Interviewer: The target is an ArsR family transcriptional regulator from Haloferax: MTSNMSGEPHTARSDRESLDQLFALLSHHYRRQILVLLAASNPRTVDAVTQVCLGSREGGREEERIRIGLHHVHLPKLEAEGYLEWDQTTDTIRRGQDFEAIEPALELLTAHPDALPGTWP

The starting binder is a nanobody, numbered sequentially rather than by an antibody scheme: EVQLQASGGGLVQPGGSLRLSCAASGIDFRFDVMSWYRQAPGKQREVVATIELVGGKKYQDSVEGRFTISRDMAKNTVYLQMNSLKPEDTAVYFCNAQLESLDVTEYWGQGTQVTVSS

Predicted starting complex, target first:
């Protein structure tokens, strides 16, 4: 890897690949909900996120399923792309180093949910 | 200091319309839940409409189809459009907002009077 003038690498993901990856991350409603919550307020506990994802459903088994999915699938996917940082000791999440790159898109969709054919987030 | 300022109340005839506004100030975040409550004389305060950042809009049965809650994220303001008003809608209307970051925090605004009478 070579550094250029500002120390920024030339190996950044192509614009097409970056957009594809963003939409892949947004393809699951729990990941959309996590990102919208982080855009609104930072940091969040995983417990609070779990309750939002659970919504009006009764807890127990369903809550456990959501918590397992967050811990094993959704939080790792978002952390791997730099959109959040997950402190597993305190089980809290905060905006990651790359969150600001997607924040304008999140705000746009949140402000204009009627532009989508379904429910945002 | 976080403040919720409700406005838009007044006197209207049955069948009329009003639009309530509740502007939030003193915040650098967005609320998870914003709601309108009302309290008629001698009665308990009751939820009328709720808009959730995640979860959409919810309405009390008696107002569904007549009232619409909406939110302007840029202005940190929640609205209640009240159409086809009835005398039983007469009450003081309050806005409420909730945030759950590390803890749940709840805020209440001052009330605004809505009176529906001929």
């Amino acid at each position: 890897m070579t550094s250029n003038m500002s120390g920024e690498p030339h190996t950044a993901r192509s614009d097409r690949e970056s957009l594809d990856q963003l939409f892949a991350l947004l393809s699951h409603h729990y990941r959309r909900q996590i990102l919208v919550l982080l855009a609104a307020s930072n940091p969040r506990t995983v417990d609070a996120v779990t309750q939002v994802c659970l919504g009006s459903r009764e807890g127990g088994r369903e809550e456990e399923r959501i918590r397992i999915g967050l811990h094993h699938v959704h939080l790792p996917k978002l952390e791997a792309e730099g959109y959040l940082e997950w402190d597993q000791t305190t089980d809290t999440i905060r905006r990651g180093q790359d969150f600001e790159a997607i924040e304008p898109a999140l705000e746009l969709l949140t402000a204009h949910p009627d532009a989508l054919p379904g429910t945002w987030p | 200091e976080v403040q919720l300022q409700a406005s838009g109340g007044g006197l209207v005839q049955p069948g009329g319309s009003l639009r309530l506004s509740c502007a939030a100030s003193g915040i650098d975040f967005r609320f998870d839940v914003m709601s309108w409550y009302r309290q008629a004389p001698g009665k308990q305060r009751e939820v009328v409409a709720t808009i959730e950042l995640v979860g959409g809009k919810k309405y009390q049965d008696s107002v569904e189809g007549r009232f619409t809650i909406s939110r302007d994220m840029a202005k940190n303001t929640v609205y209640l459009q009240m159409n086809s008003l009835k005398p039983e809608d007469t009450a003081v209307y309050f806005c409420n907002a909730q945030l759950e970051s590390l803890d749940v925090t709840e805020y209440w605004g001052q009330g605004t009077q809505v009176t529906v009478s001929s």

How does it sit?

Designer: In CDR1, Arg30 rests on target Ala40 with a backbone hydrogen bond, and Asp32 forms a salt bridge with target Arg44. CDR2's Leu53 and Val54 cover a largely hydrophobic patch including target Val36 and Leu37, framework Met73 meets target Thr110, and CDR3 follows the target's Pro43 loop. All structures and binding effects here are a model's informed guesses, not measurements.

Interviewer: Does L53E, changing the leucine against target Val36, tend to improve or spoil binding?

Designer: It is predicted to spoil it badly. No reliable pose emerges, probably because a charge is costly to bury against a hydrophobic helix face.

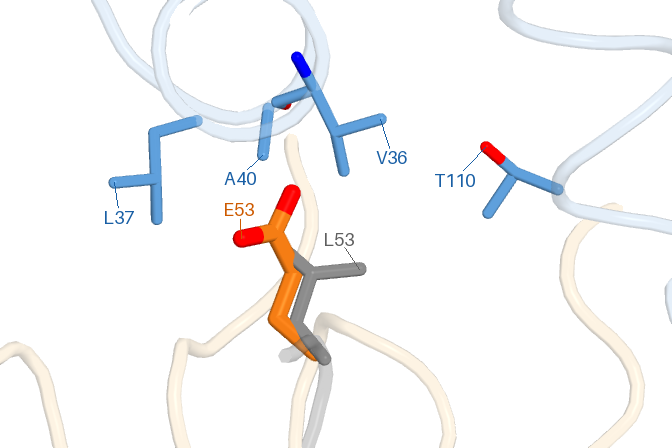
L53E laid onto the earlier pose near target Val36 and Leu37, with the old side chain gray, the new one orange and target residues blue. Each close-up shows one of several predicted models, with close polar atoms joined by dashes; the text counts only contacts that most of the models share.

Interviewer: CDR2's Glu52 has no consistent target contact. True or false: E52R strengthens binding.

Designer: False; predicted binding is essentially unchanged. Arginine finds no partner either, which may explain why reversing the charge is tolerated. Elsewhere, binder Arg30 trades target Ala40 for a salt bridge with target Glu107.

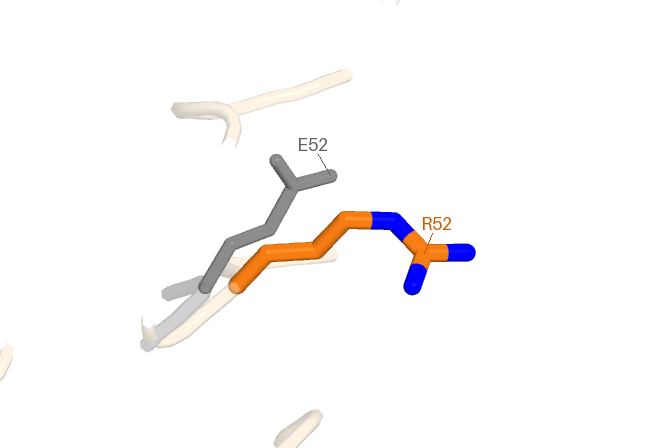
E52R, with no target residue near enough to draw.

Interviewer: CDR3's Ser101 hydrogen-bonds to the backbone of target Pro43. Before I order S101G, does it hurt binding?

Designer: No, it is predicted to be about neutral. Glycine only grazes the loop, so the serine's bond seems dispensable, or offset by new contacts such as binder Leu99 against target Ser41. The starting design stays the running best.

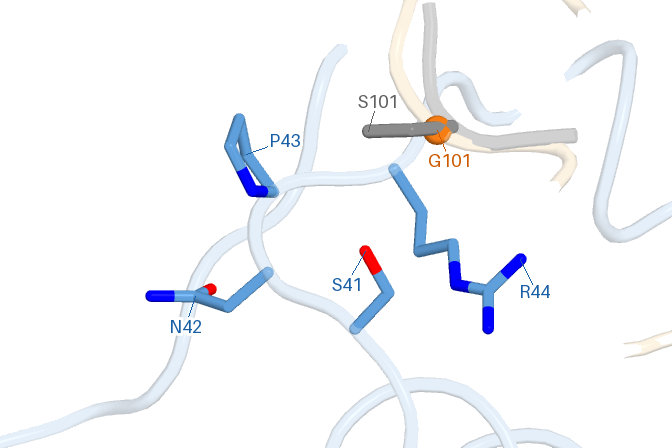
S101G beside target Ser41, Pro43 and Arg44.

Interviewer: Explain what S101N does, replacing that same hydrogen-bonding serine.

Designer: It enhances predicted binding, and this candidate becomes the running best. Asparagine merely brushes the target loop, so the contacts don't explain the gain.

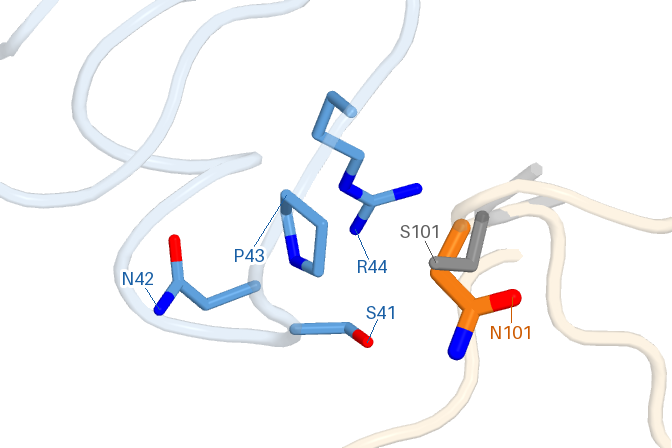
S101N beside target Ser41, Pro43 and Arg44.

Interviewer: R30F replaces the arginine on target Ala40. Does that candidate bind less well than the running best?

Designer: No, it is predicted to bind better, and we keep it. Phe30 moves onto target Thr110 and Ala111, while neighbouring Phe29 settles against target Ala39, Ala40 and Leu106. The benefit probably comes from both rings covering nonpolar helix surface.

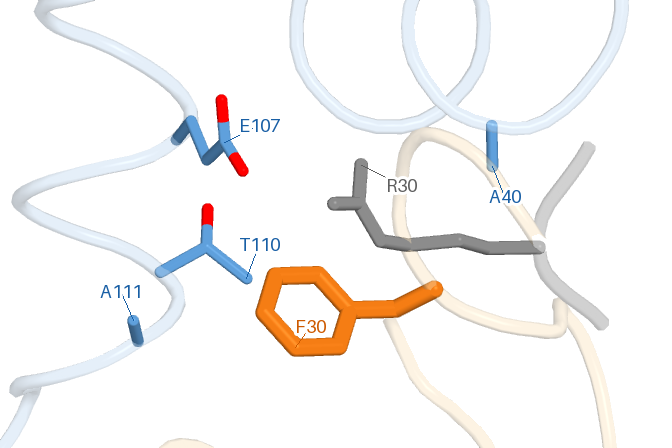
R30F with target Ala40, Glu107, Thr110 and Ala111.

Interviewer: Our Phe29 also touches target Glu107 and Thr110. Does F29W tend to help or harm?

Designer: The prediction is much weaker binding. Tryptophan keeps those neighbours and reaches target Val36, so contact alone doesn't explain it. The larger ring may fit awkwardly between the helices.

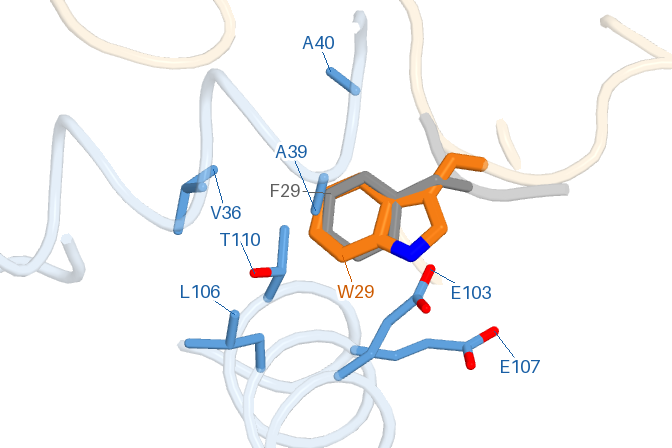
F29W among target Val36, Ala39, Ala40, Leu106 and Thr110.

Interviewer: CDR3's Leu99 only skims target Ala40 and Ser41. True or false: L99I strengthens binding.

Designer: False; computed binding gets weaker. Isoleucine is just as peripheral, but target Ser41 loses hydrogen bonds to binder Asp32 and the Glu100 backbone, gaining one to Asn101. Branching close to the backbone may shift CDR3.

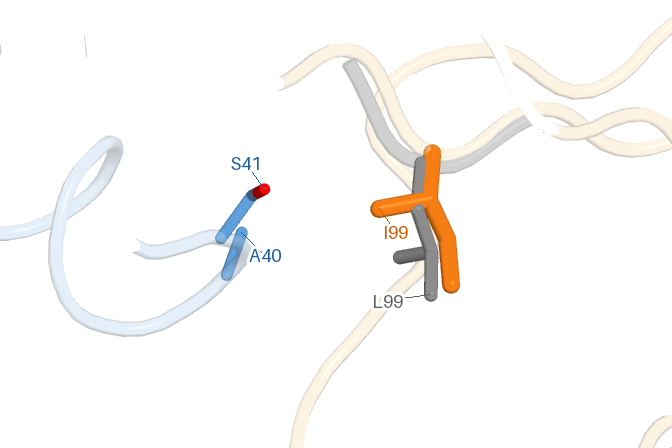
L99I near target Ala40 and Ser41.

Interviewer: CDR1's Asp28 makes glancing contact with target Glu107. Would ordering D28Y be a setback?

Designer: Yes, predicted binding suffers greatly, and the model finds no dependable pose. Such a faint contact doesn't explain that; perhaps aspartate helps shape the loop carrying both phenylalanines.

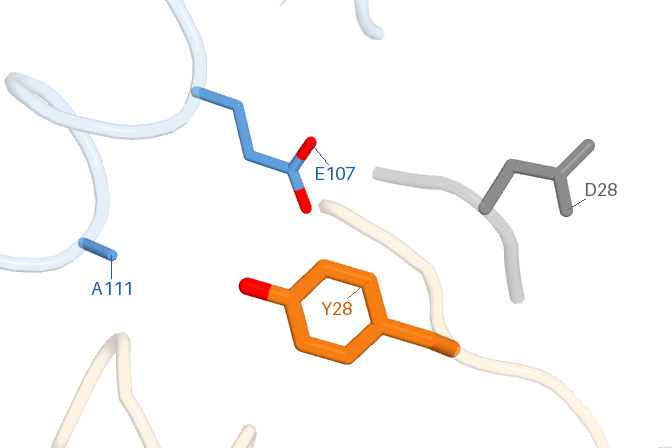
D28Y laid onto the earlier pose near target Glu107 and Ala111.

Interviewer: Our Phe30 lies against target Thr110 and Ala111. What does F30M do?

Designer: It sharply impairs predicted binding. Methionine returns to target Ala40, backbone hydrogen bond included, as arginine had it, and binder Phe29 loses target Ala39, Ala40 and Leu106. The ring at 30 apparently helps seat its neighbour.

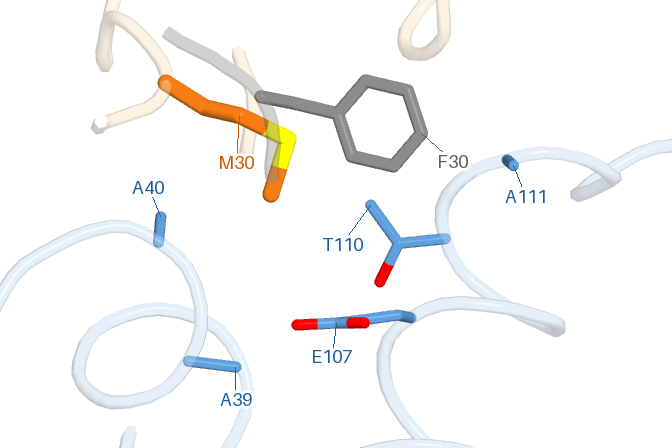
F30M with target Ala40, Thr110 and Ala111.

Interviewer: F29V changes the ring spanning target Ala39, Ala40, Leu106, Glu107 and Thr110. Does it bind less well than the running best?

Designer: Yes, far less well in the prediction, with no trustworthy pose. Valine is hydrophobic but probably too short to bridge these helices.

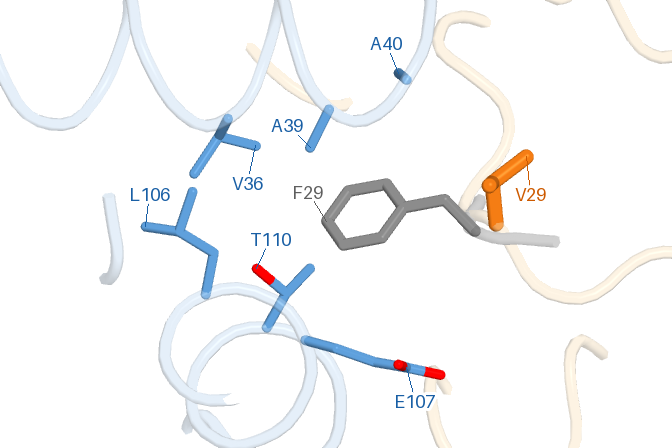
F29V laid onto the earlier pose near target Ala39, Ala40, Leu106 and Thr110.

Interviewer: CDR3's Leu102 leans on target Pro43 and Arg44. Does L102R tend to improve or spoil binding?

Designer: It is expected to spoil it severely, leaving no clear pose. It likely sacrifices nonpolar packing while bringing a positive charge next to the target's arginine.

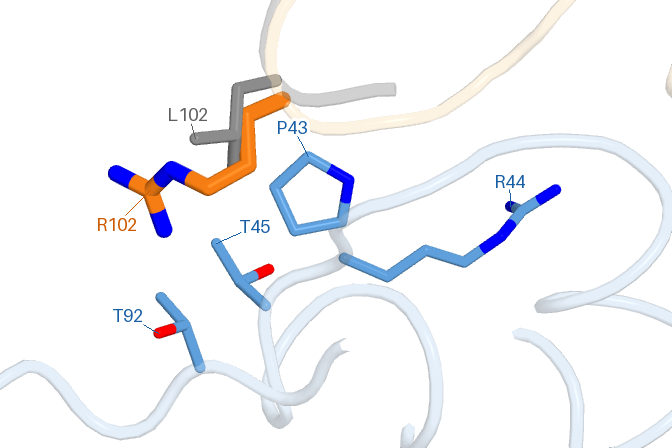
L102R laid onto the earlier pose near target Pro43, Arg44 and Thr45.

Interviewer: Our Asn101 lightly touches target Ser41, Asn42 and Pro43. True or false: N101G strengthens binding.

Designer: True, predicted binding improves, giving a new running best. Glycine itself contributes little contact, but binder Leu102 gains a backbone-to-backbone hydrogen bond with target Pro43. Flexibility may let the loops align. Glycine was neutral against serine earlier, before R30F, so its value may depend on context.

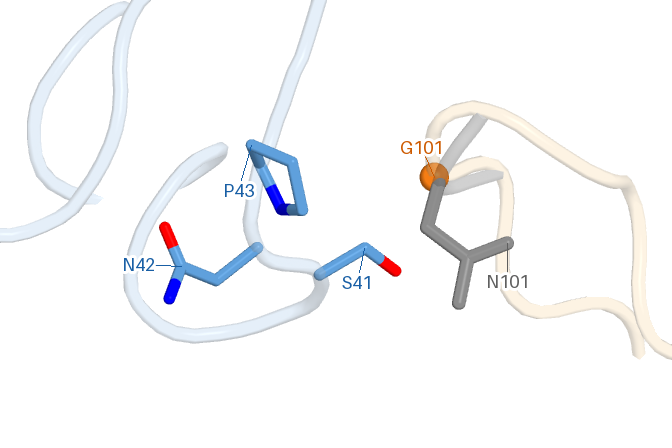
N101G beside target Ser41, Asn42 and Pro43.

Interviewer: Our Phe29 now reaches target Val36 along with its earlier partners. Before I order F29S, does it hurt?

Designer: Yes, modelled binding suffers. Serine touches target Ala40 and hydrogen-bonds to its backbone, but abandons the rest. Binder Met73 also loses target Pro113, and binder Ala74 its backbone bond to target Ala111. A small polar group seems a poor exchange for the ring.

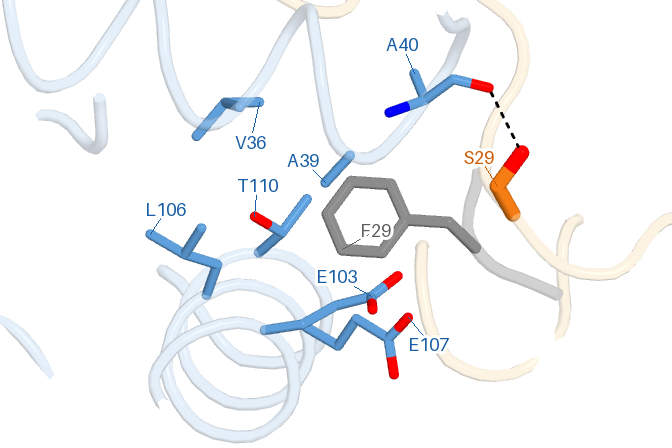
F29S among target Val36, Ala39, Ala40, Leu106 and Thr110.

Interviewer: Explain what L102G does to binding, given that the leucine covers target Pro43 and Arg44 and bonds to the proline's backbone.

Designer: It greatly impairs predicted binding. The backbone bond survives, but the packing goes, as does the bond from binder Glu100's backbone to target Arg44. The leucine side chain probably steadies this whole stretch.

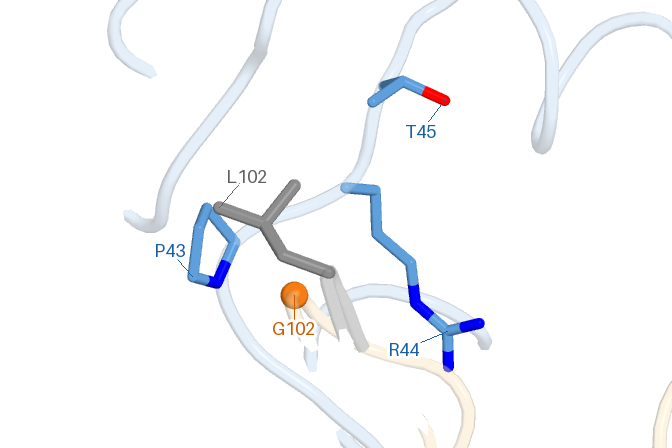
L102G with target Pro43, Arg44 and Thr45.

Interviewer: CDR3's Glu100 hydrogen-bonds through its backbone to target Ser41 and Arg44. Does the E100Q candidate bind less well than the running best?

Designer: No, it is computed to bind better, and we carry it forward. Glutamine keeps the same bonds, so the contacts give no reason. Shedding a negative charge might suit this acidic target.

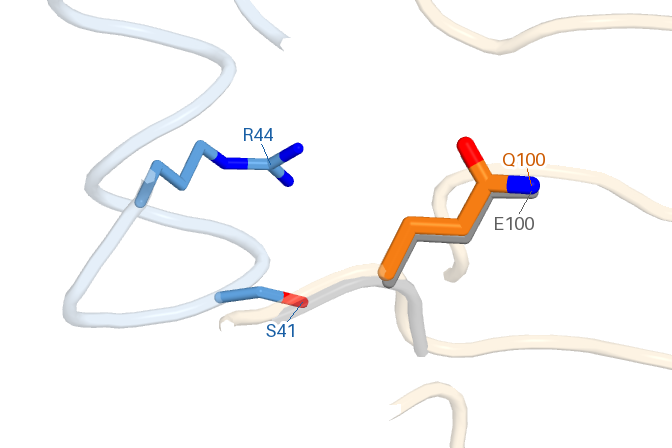
E100Q beside target Ser41 and Arg44.

Interviewer: Does F30L, changing the ring on target Thr110 and Ala111, tend to improve or spoil binding?

Designer: It is predicted to spoil it markedly. Leucine falls back to target Ala40, and binder Phe29 loses target Val36, Ala39 and Ala40. As with methionine, hydrophobicity without the ring seems insufficient.

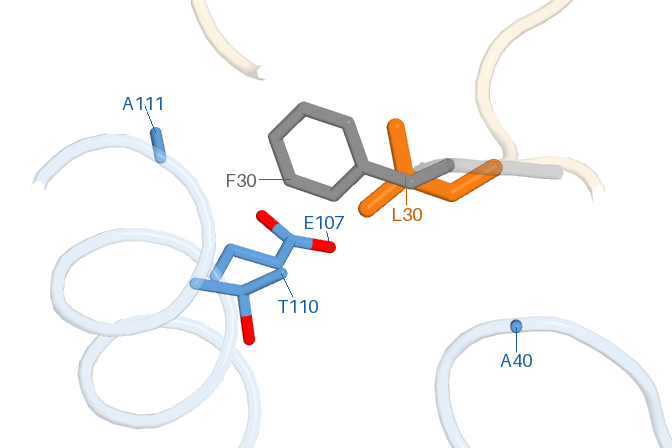
F30L with target Ala40, Thr110 and Ala111.

Interviewer: Which design is best overall?

Designer: The one carrying R30F, E100Q and glycine in place of Ser101. It has a confidently modelled interface and is predicted to bind far better than the start: EVQLQASGGGLVQPGGSLRLSCAASGIDFFFDVMSWYRQAPGKQREVVATIELVGGKKYQDSVEGRFTISRDMAKNTVYLQMNSLKPEDTAVYFCNAQLQGLDVTEYWGQGTQVTVSS

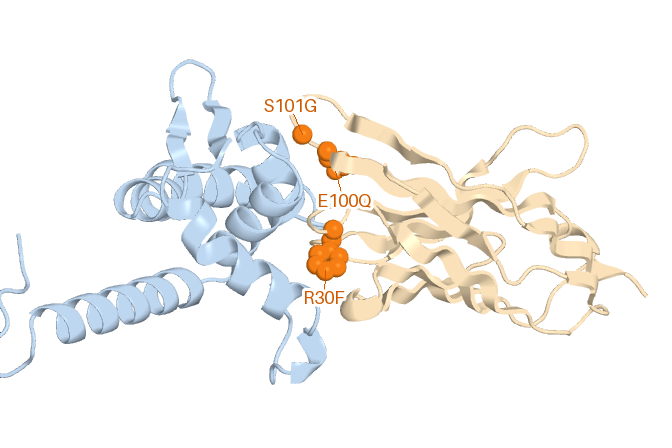
The final complex, with the target pale blue, the binder pale orange and the changed side chains as orange spheres.

Interviewer: What does this target want from a binder?

Designer: On the target's helices, the predictions favor phenylalanine at binder position 29, spanning target Val36, Ala39, Ala40 and Leu106, and another at 30 on target Thr110 and Ala111. They favor leucine over a charge at 53. Binder Val54 and Met73 add hydrophobic contact, though neither is varied here.

Along the target's Ser41 to Arg44 loop, they favor backbone hydrogen bonds, with binder Gln100, Gly101 and a packing Leu102, while binder Asp32 supplies the salt bridge to target Arg44.

They argue against resizing binder Phe29, swapping Phe30 for an aliphatic residue, or putting arginine or glycine at 102. They also favor keeping binder Asp28 and Leu99, which hardly touch the target but may hold the loops in shape.